# Design review of a minibinder against a bacterial DUF86 protein

A tryptophan, distant in sequence from most of the site, marked the surface addressed on this bacterial DUF86 domain-containing protein. The rest of the site was largely helical and mixed aromatic and aliphatic side chains with charged ones, many of them basic. The binder was a helical miniprotein of 80 residues.

Target sequence: MIIWRGQVLKEEIKARLVKHVAFLEEEIKDYAYFGQVTWNDYMANRSTRRDLERWIENIINSSIDIAKIILSSEGISLSDTYREVVLSLSLVKEFNNEEAEELSKWVRFRNIISHEYLDIKWTSMKRFIAETEQLYKRFLNNAKEYVKKKLQEDK

Starting binder sequence: MTKEEELLFDFLDELSDEQFKEFVKSVRKEYRSENGGNPNTPPDSDEFMKAMIETFKDWMKEHGNYKDAFQFLSEFAELQ

The two are predicted to dock like this:
């Protein structure tokens, strides 16, 4: 079957977007679980440290990936830094300036997690958990509304 | 996130590994002095964040005398 090249690319982009949104939705379900991790659990158990760190990276990286796909779909040029990429979501109808600004501020936490000072990492990750649940839930909902819009526009 | 926390995390992102190590040493010293000096005291995350903020503020005062904290923050902000 011969398909228009533009049509194939649009379907691939939508499939990637749906996949990343579904992944983020699953990760967000674990806020209560990771919120129960204690300092003693974190310090004593390498597996617990890796799980918590990866979970935060998954949330942040998923939000960046979703932002990149949405901006590309809207024909918006991608900035050189991930923080600016996320901030550019303010140019998309389903997102607002305040949310894009707040999301962009948390992007930097990936770098803090890369350092091996457990007290610094622990303190920073506890702040992330305490402050970001509603932020990422709202982001997820806005991303879902964007997906619904794009699916309707094609049909 | 407070404005001070935002600036702190931007600052940390710019540090070399050696500068980051020196920052961590200073934070631990500040934390211990505020919490009885016991090196085995588990970090209370709120109190440890306060120590990070105070250490950052002391760093900015010190470098503000030489490198102008306004200049540092402006250059840092433009690189973001």
């Amino acid at each position: 079957m011969i398909i228009w090249r533009g049509q194939v690319l649009k379907e691939e982009i939508k499939a990637r977007l749906v996949k990343h949104v579904a992944f983020l939705e699953e990760e967000i379900k674990d806020y209560a679980y990771f919120g129960q991790v204690t300092w003693n659990d974190y310090m004593a158990n390498r597996s617990t440290r890796r799980d918590l760190e990866r979970w935060i990276e998954n949330i942040i990286n998923s939000s960046i990936d979703i932002a990149k796909i949405i901006l590309s779909s809207e024909g918006i040029s991608l900035s050189d830094t991930y923080r600016e990429v996320v901030l550019s979501l303010s140019l998309v109808k389903e997102f607002n300036n305040e949310e894009a600004e707040e999301l962009s501020k948390w992007v930097r936490f990936r770098n803090i997690i890369s350092h091996e000072y457990l007290d610094i990492k622990w303190t920073s990750m506890k702040r992330f958990i305490a402050e970001t649940e509603q932020l990422y839930k709202r982001f997820l909902n806005n991303a879902k509304e964007y997906v619904k819009k794009k699916l309707q526009e094609d049909k | 996130m407070t404005k001070e926390e935002e600036l702190l995390f931007d600052f940390l992102d710019e540090l070399s590994d050696e500068q980051f190590k020196e920052f961590v040493k200073s934070v631990r010293k500040e934390y211990r002095s505020e919490n009885g000096g016991n090196p085995n005291t588990p970090p209370d995350s709120d109190e440890f964040m306060k120590a990070m903020i105070e250490t950052f503020k002391d760093w900015m005062k010190e470098h503000g005398n030489y490198k102008d904290a306004f200049q540092f923050l402006s250059e840092f902000a433009e690189l973001q």

Nothing here was measured: the structures were predicted, and the effect of each replacement was inferred from a computed assessment of the interface.

In the starting model, the binder's N-terminus and first helix lay along target K105 to I112, and its second helix met target H115 to I120. A binder loop touched the distant tryptophan, target W39, and the third helix covered target D119 to R127. Each variant was built on the best design so far, the incumbent, and compared with it. All replacements were in the binder.

Variant 1. P43L changed a loop proline that rested against target W39. The predicted effect was strongly positive, and the variant became the incumbent. Leucine kept the contact with W39 and also reached target D119 and W122. Its branched side chain extends farther than a proline ring, so it probably filled more of the space beside the tryptophans, although freeing the loop backbone may also have helped.

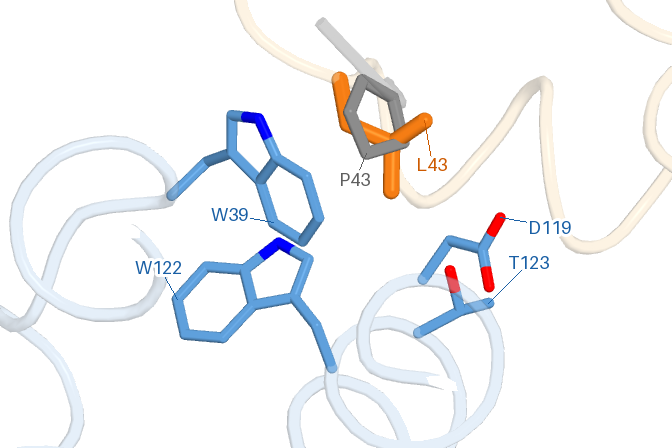
P43L is shown with target W39, D119, W122 and T123, the old side chain in gray, the new one in orange and the target's residues in blue. The close-ups each come from a single predicted structure, whose polar contacts are dashed; the text goes by what most predictions agree on, which may be fewer bonds.

Variant 2. E5R/F20S/F48L altered three helices. Binder E5 formed a salt bridge with target R127 while lying near the like-charged E131. F20 lay against target H115, Y117 and I120, and F48 against target D119, I120 and T123. The variant ranked far lower and was discarded. It could not be placed reliably on the target. An arginine facing R127 and the loss of both phenyl rings around I120 were plausible causes, but their shares could not be separated.

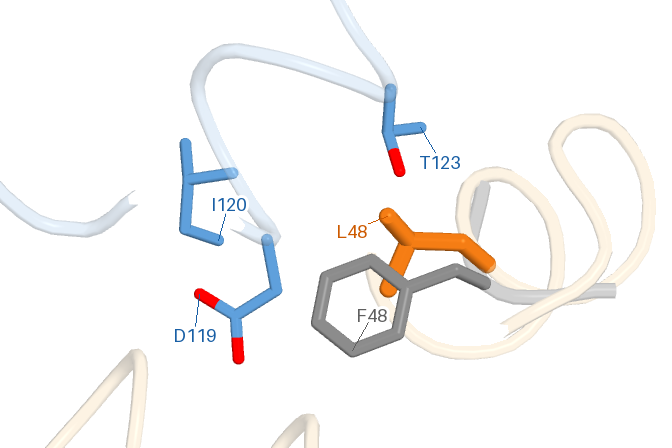
F48L is shown near target D119, I120 and T123, with the variant superimposed on the earlier design's pose.

Variant 3. F76M replaced a fourth-helix residue that had no lasting contact with the target. The ranking hardly moved, and the incumbent stayed. Methionine made no steady contact either, and exchanging one large nonpolar side chain for another away from the interface apparently mattered little.

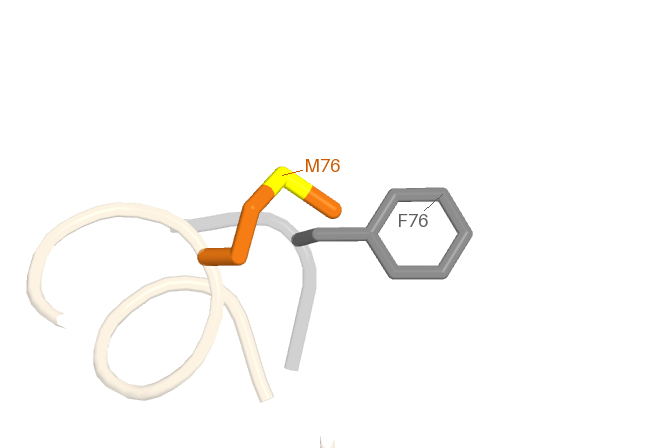
F76M is shown with no target residue close enough to be drawn.

Variant 4. M1E changed the binder's first residue, which lay against target W106 and made a backbone hydrogen bond to target E131. The predicted effect was strongly negative, so methionine was retained. The model gave no dependable arrangement of the complex. Glutamate could in principle make the same backbone bond, which pointed to the side chain as the problem. It probably covered the tryptophan poorly and brought negative charge close to target E102 and E131.

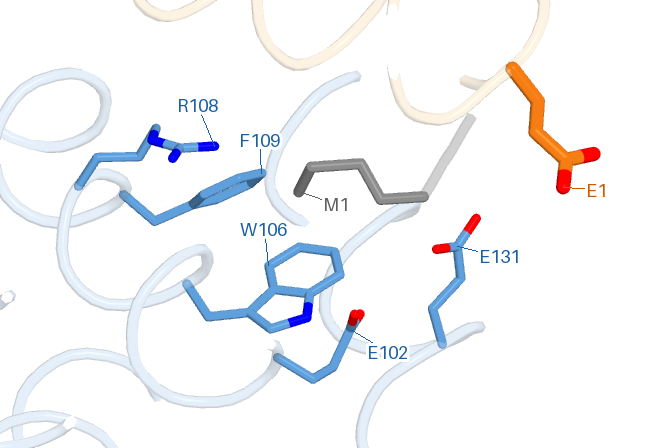
M1E is shown near target E102, W106, F109 and E131, with the variant overlaid on the earlier design's pose.

Variant 5. D10E lengthened a first-helix acid that, in the incumbent, paired with target R83. The predicted effect was negligible, and the replacement was not kept. Glutamate paired with target R108 instead, while binder K21 lost its contact with target Y117. With two arginines within reach, either acid could seemingly find a partner.

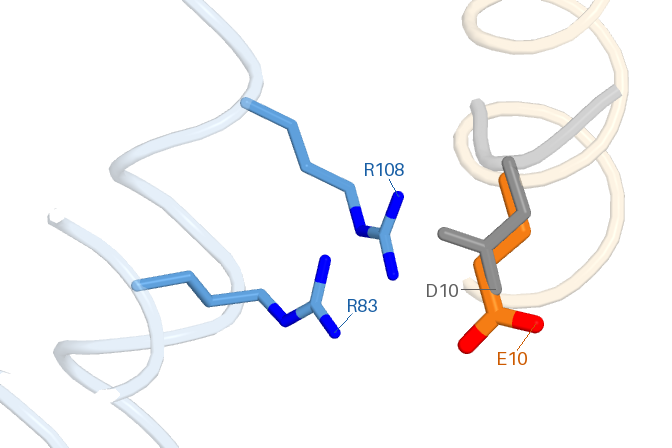
D10E is shown with target R83 and R108.

Variant 6. L12I/F20N/M49A combined a change in side-chain branching with two reductions in size. Binder L12 only grazed target N111, F20 lay against target H115, Y117 and I120, and M49 covered target T123 and R127. This combination ranked much lower and was dropped. Isoleucine brushed target I112 and H115, asparagine traded the ring's packing for a hydrogen bond to H115, and alanine scarcely reached T123 and R127. Binder M1 gained contact with target K105. The lost nonpolar coverage probably outweighed these additions, though no one replacement could be blamed.

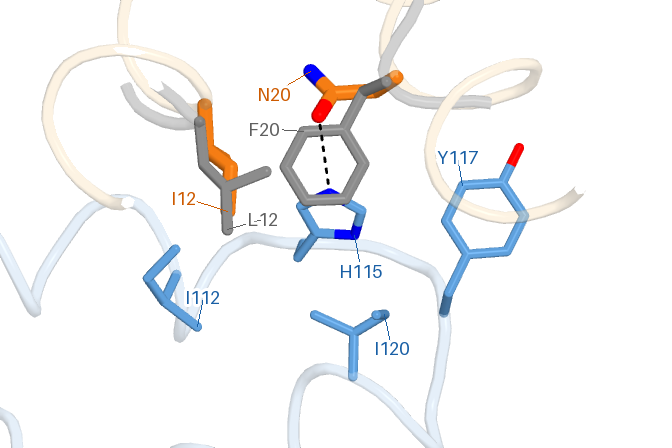
F20N and L12I are shown with target I112, H115, Y117 and I120.

Variant 7. F9Y added a hydroxyl to a first-helix ring seated against target F109 and I112. It ranked higher and took over as the incumbent. Tyrosine preserved both contacts, also lay against target R108 and S124, and formed a hydrogen bond with S124. Elsewhere, binder E6 gained a backbone hydrogen bond to R108, while binder F20 and K21 lost contact with target I120 and Y117, respectively. The likely advantage was that the ring still suited the nonpolar patch while its hydroxyl found a polar partner at the edge.

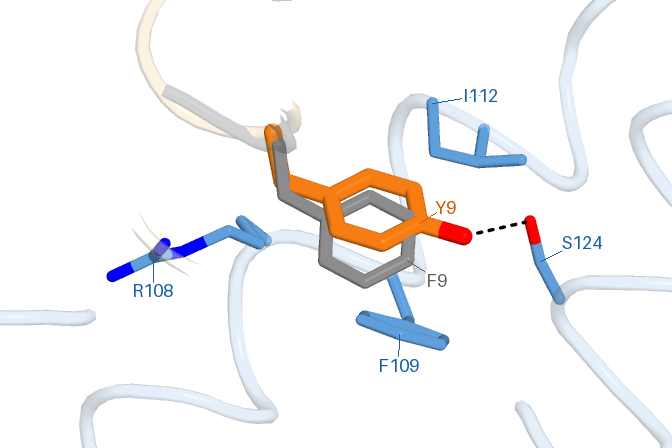
F9Y is shown with target R108, F109, I112 and S124.

Variant 8. Y9N/D13N/L43R changed the new tyrosine, a nearby acid and the loop leucine. Binder Y9 contacted target R108, F109, I112 and S124. D13 formed a salt bridge with target R83 and a hydrogen bond with target N111, and L43 touched target W39 and D119. The predicted effect was sharply negative, leaving the incumbent in place. No reliable binding geometry emerged. The variant had removed nonpolar side chains from two separate patches and an acid from beside an arginine, and any of these losses could have contributed.

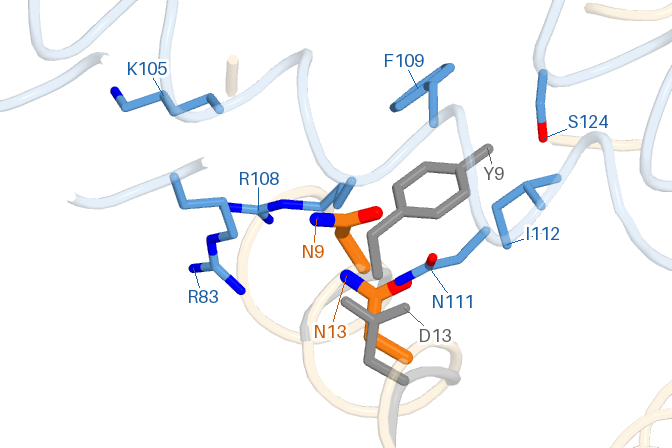
Y9N and D13N are shown near target R83, R108, F109, N111, I112 and S124, with the variant placed on the earlier design's pose.

Variant 9. E6Q/F20L/R28H affected the first two helices. Binder E6 lay against target K105, formed a salt bridge with it and made a backbone hydrogen bond to target R108. F20 touched target I112, H115 and Y117, and R28 paired with target D119. The variant ranked well below the incumbent and was set aside. Its position on the target was uncertain. Glutamine is neutral and histidine usually is, so the loss of both charge pairs was a reasonable suspect, although the leucine could not be cleared.

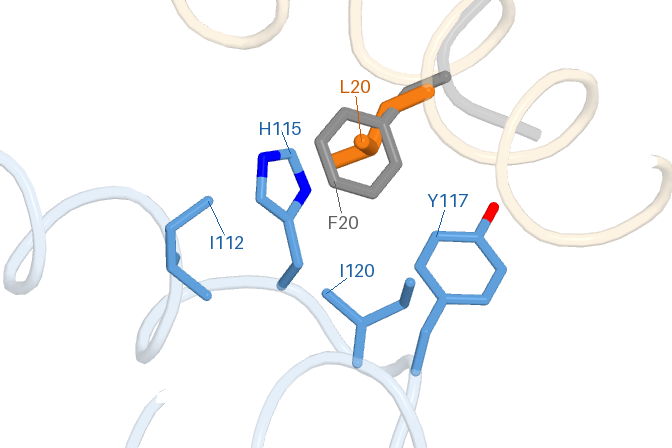
F20L is shown near target I112, H115, Y117 and I120, with the variant superimposed on the earlier design's pose.

Variant 10. F20M put a flexible side chain in place of the ring that touched target I112, H115 and Y117. The two designs ranked about level, and the incumbent was unchanged. Methionine held on to H115 and Y117, but neither it nor binder L12 now contacted I112. An aromatic ring thus seemed unnecessary here when another sizeable nonpolar group took its place.

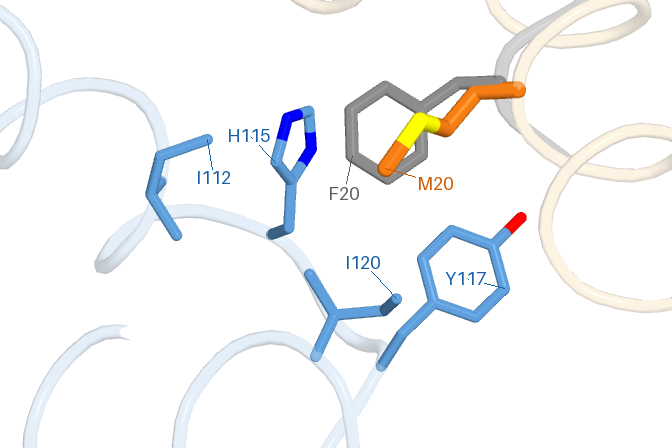
F20M is shown with target I112, H115, Y117 and I120.

Variant 11. V24D introduced a charge at a second-helix position resting on target Y117 and I120. The predicted effect was roughly neutral, and valine stayed. Aspartate kept both contacts despite lying near the like-charged target D119. Binder F20 and F23 gained contact with I120, and binder K21 with Y117. This added packing by neighbors may have offset the cost of the charge.

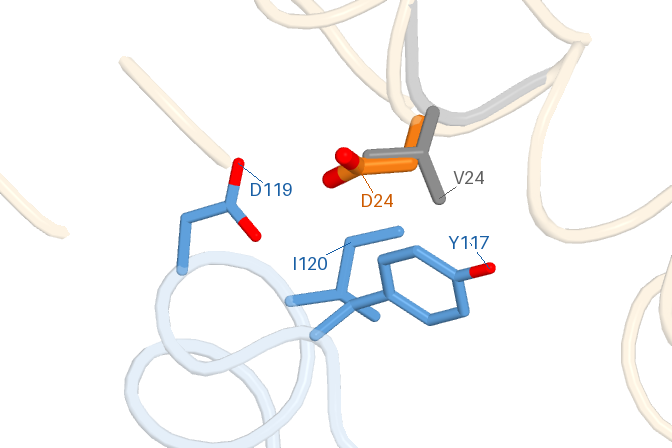
V24D is shown with target Y117, D119 and I120.

Variant 12. E6D/Q19E/F20M shortened one acid, added another and revisited the methionine. Binder E6 paired with target K105 and made a backbone hydrogen bond to target R108. Q19 had no stable target contact, and F20 touched target I112, H115 and Y117. The predicted effect was positive, and all three replacements passed into the new incumbent.

Aspartate kept the glutamate's interactions and added a salt bridge with R108. E19 remained off the interface, and M20 contacted only Y117. Binder M1 gained a backbone hydrogen bond to target E102, while binder E5 and D13 gained packing against target R127 and R108, respectively. Since F20M alone had been neutral, a better fit of the shorter acid between K105 and R108 was an attractive explanation. Neither E6D nor Q19E was tested alone, however, so the gain belonged to the combination.

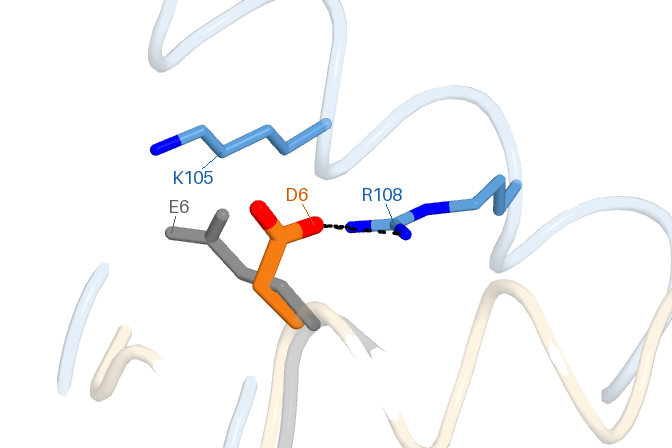
E6D is shown with target K105 and R108.

Variant 13. S45A removed a hydroxyl from a third-helix residue touching target T123 and K126. The ranking was essentially the same, so serine was retained. Alanine lay against target W122 and K126. The serine had shown no hydrogen bond to the target, which may explain why another small residue served as well.

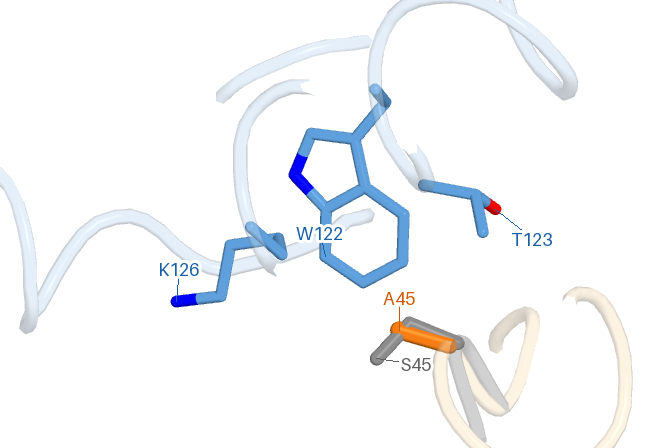
S45A is shown with target W122, T123 and K126.

Variant 14. R28F/L43Q/M52S changed three residues around one stretch of the target. Binder R28 formed a salt bridge with target D119, L43 touched target W39 and D119, and M52 lay against target I120 and T123. The result ranked far lower and was not carried forward. Phenylalanine only grazed D119, and neither glutamine nor serine held a steady contact. Binder D13, D17 and M20 gained interactions with target N111 or H115, while binder M1 and E5 lost some of theirs with target E102, K105 and R127. The weakened contacts around D119 probably mattered, but the three replacements were confounded.

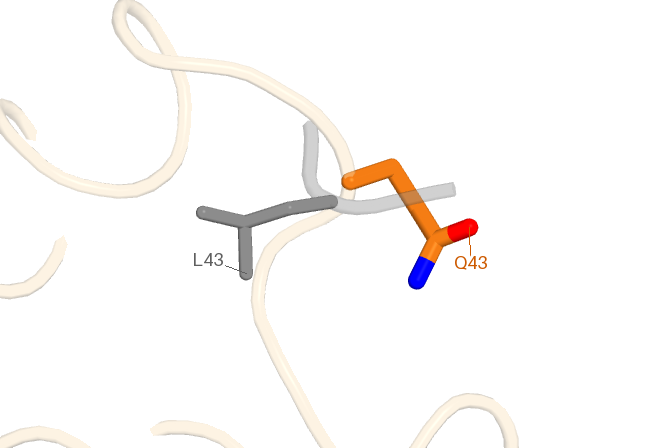
L43Q is shown with the old binder overlaid on the new pose and no target residue near enough to draw.

Variant 15. R28F was tested alone, replacing the arginine that paired with target D119. On its own it had a large negative predicted effect, and the arginine stayed. The ring did rest against D119, and binder M20 gained contact with target H115. A phenyl ring cannot balance a carboxylate's charge, so the lost salt bridge was the likely cause. This replacement might have been enough to account for the previous result, leaving the costs of L43Q and M52S unknown.

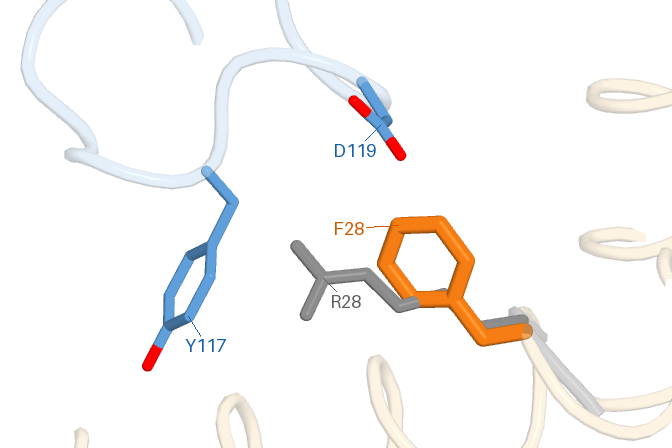
R28F is shown with target Y117 and D119.

Variant 16. V24F/P42S/L43W introduced two aromatic rings and removed a loop proline. Binder V24 touched target Y117 and I120, P42 touched target W39, and L43 touched both W39 and target D119. The variant fell far below the incumbent in rank and was rejected. The prediction did not settle on a trustworthy complex. The larger rings may have crowded the interface, or serine may have loosened the loop, but there were no reliable contacts to decide the matter.

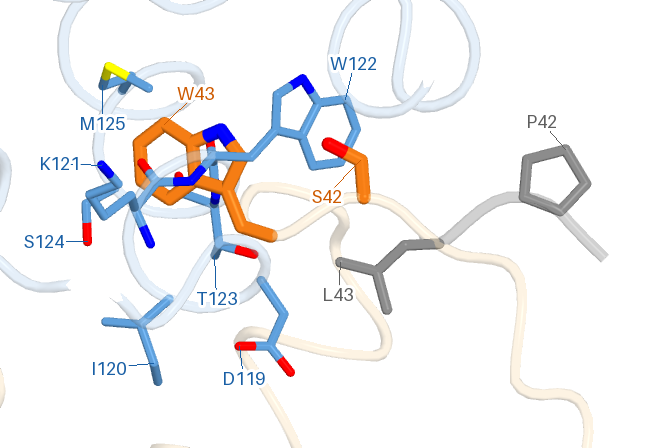
L43W and P42S are shown near target residues D119 to M125, with the variant placed on the earlier design's pose.

Variant 17. Q71E added a negative charge in the fourth helix, where glutamine made no persistent target contact. No appreciable effect was predicted, and the incumbent stood. Glutamate also stayed clear of the target, suggesting that extra charge this far from the basic residues offered little.

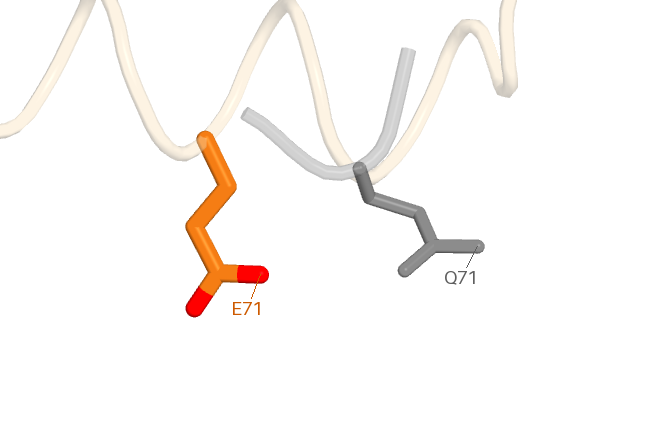
Q71E is shown with the old binder superimposed on the new pose and no target residue within drawing range.

Variant 18. E18D shortened a second-helix acid that had no regular contact with the target. It ranked alongside the incumbent and was not adopted. Aspartate preserved the charge and likewise found no target partner, consistent with a position outside the interface.

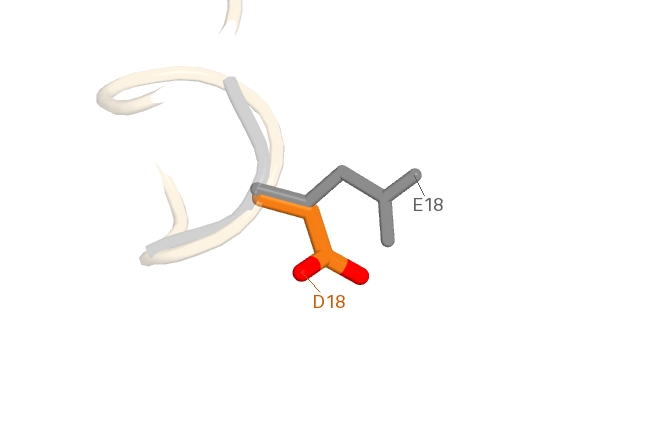
E18D is shown with no target residue close enough to appear.

The best design overall was variant 12, carrying E6D/F9Y/Q19E/F20M/P43L relative to the start. It ranked far higher than the starting binder, and its interface was predicted with confidence.

Final binder sequence: MTKEEDLLYDFLDELSDEEMKEFVKSVRKEYRSENGGNPNTPLDSDEFMKAMIETFKDWMKEHGNYKDAFQFLSEFAELQ

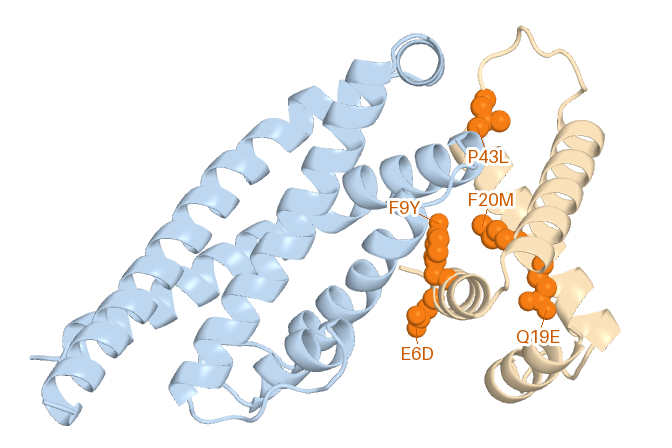
The whole final complex is shown with the target in pale blue, the binder in pale orange and the side chains that differ from the start as orange spheres.

The predictions favored a binder that covered the target's nonpolar patches and met the charges around them. Single replacements gave the clearest support to four binder positions: leucine at 43 beside target W39, tyrosine at 9 on target F109 and I112 with its hydroxyl reaching S124, methionine at 1 against target W106, and arginine at 28 opposite target D119. An acid at position 1 or a phenyl ring at 28 was strongly disfavored.

With less direct support, the models favored acids at binder positions 5, 6 and 10, facing target R127, K105, R108 and R83, with either aspartate or glutamate acceptable at 10. Binder F48, M49 and M52 supplied large nonpolar side chains over target I120, T123 and R127, and P42 helped cover target W39. These were changed only in combinations, all of which ranked far lower, so the predictions argued cautiously against shrinking them, reversing the charge at 5 or neutralizing it at 6.

There was more latitude at binder position 20, which accepted phenylalanine or methionine against target Y117, at 24, which accepted valine or aspartate, and at 45, which accepted serine or alanine. Replacements at 18, 71 and 76, away from the target, brought no predicted benefit.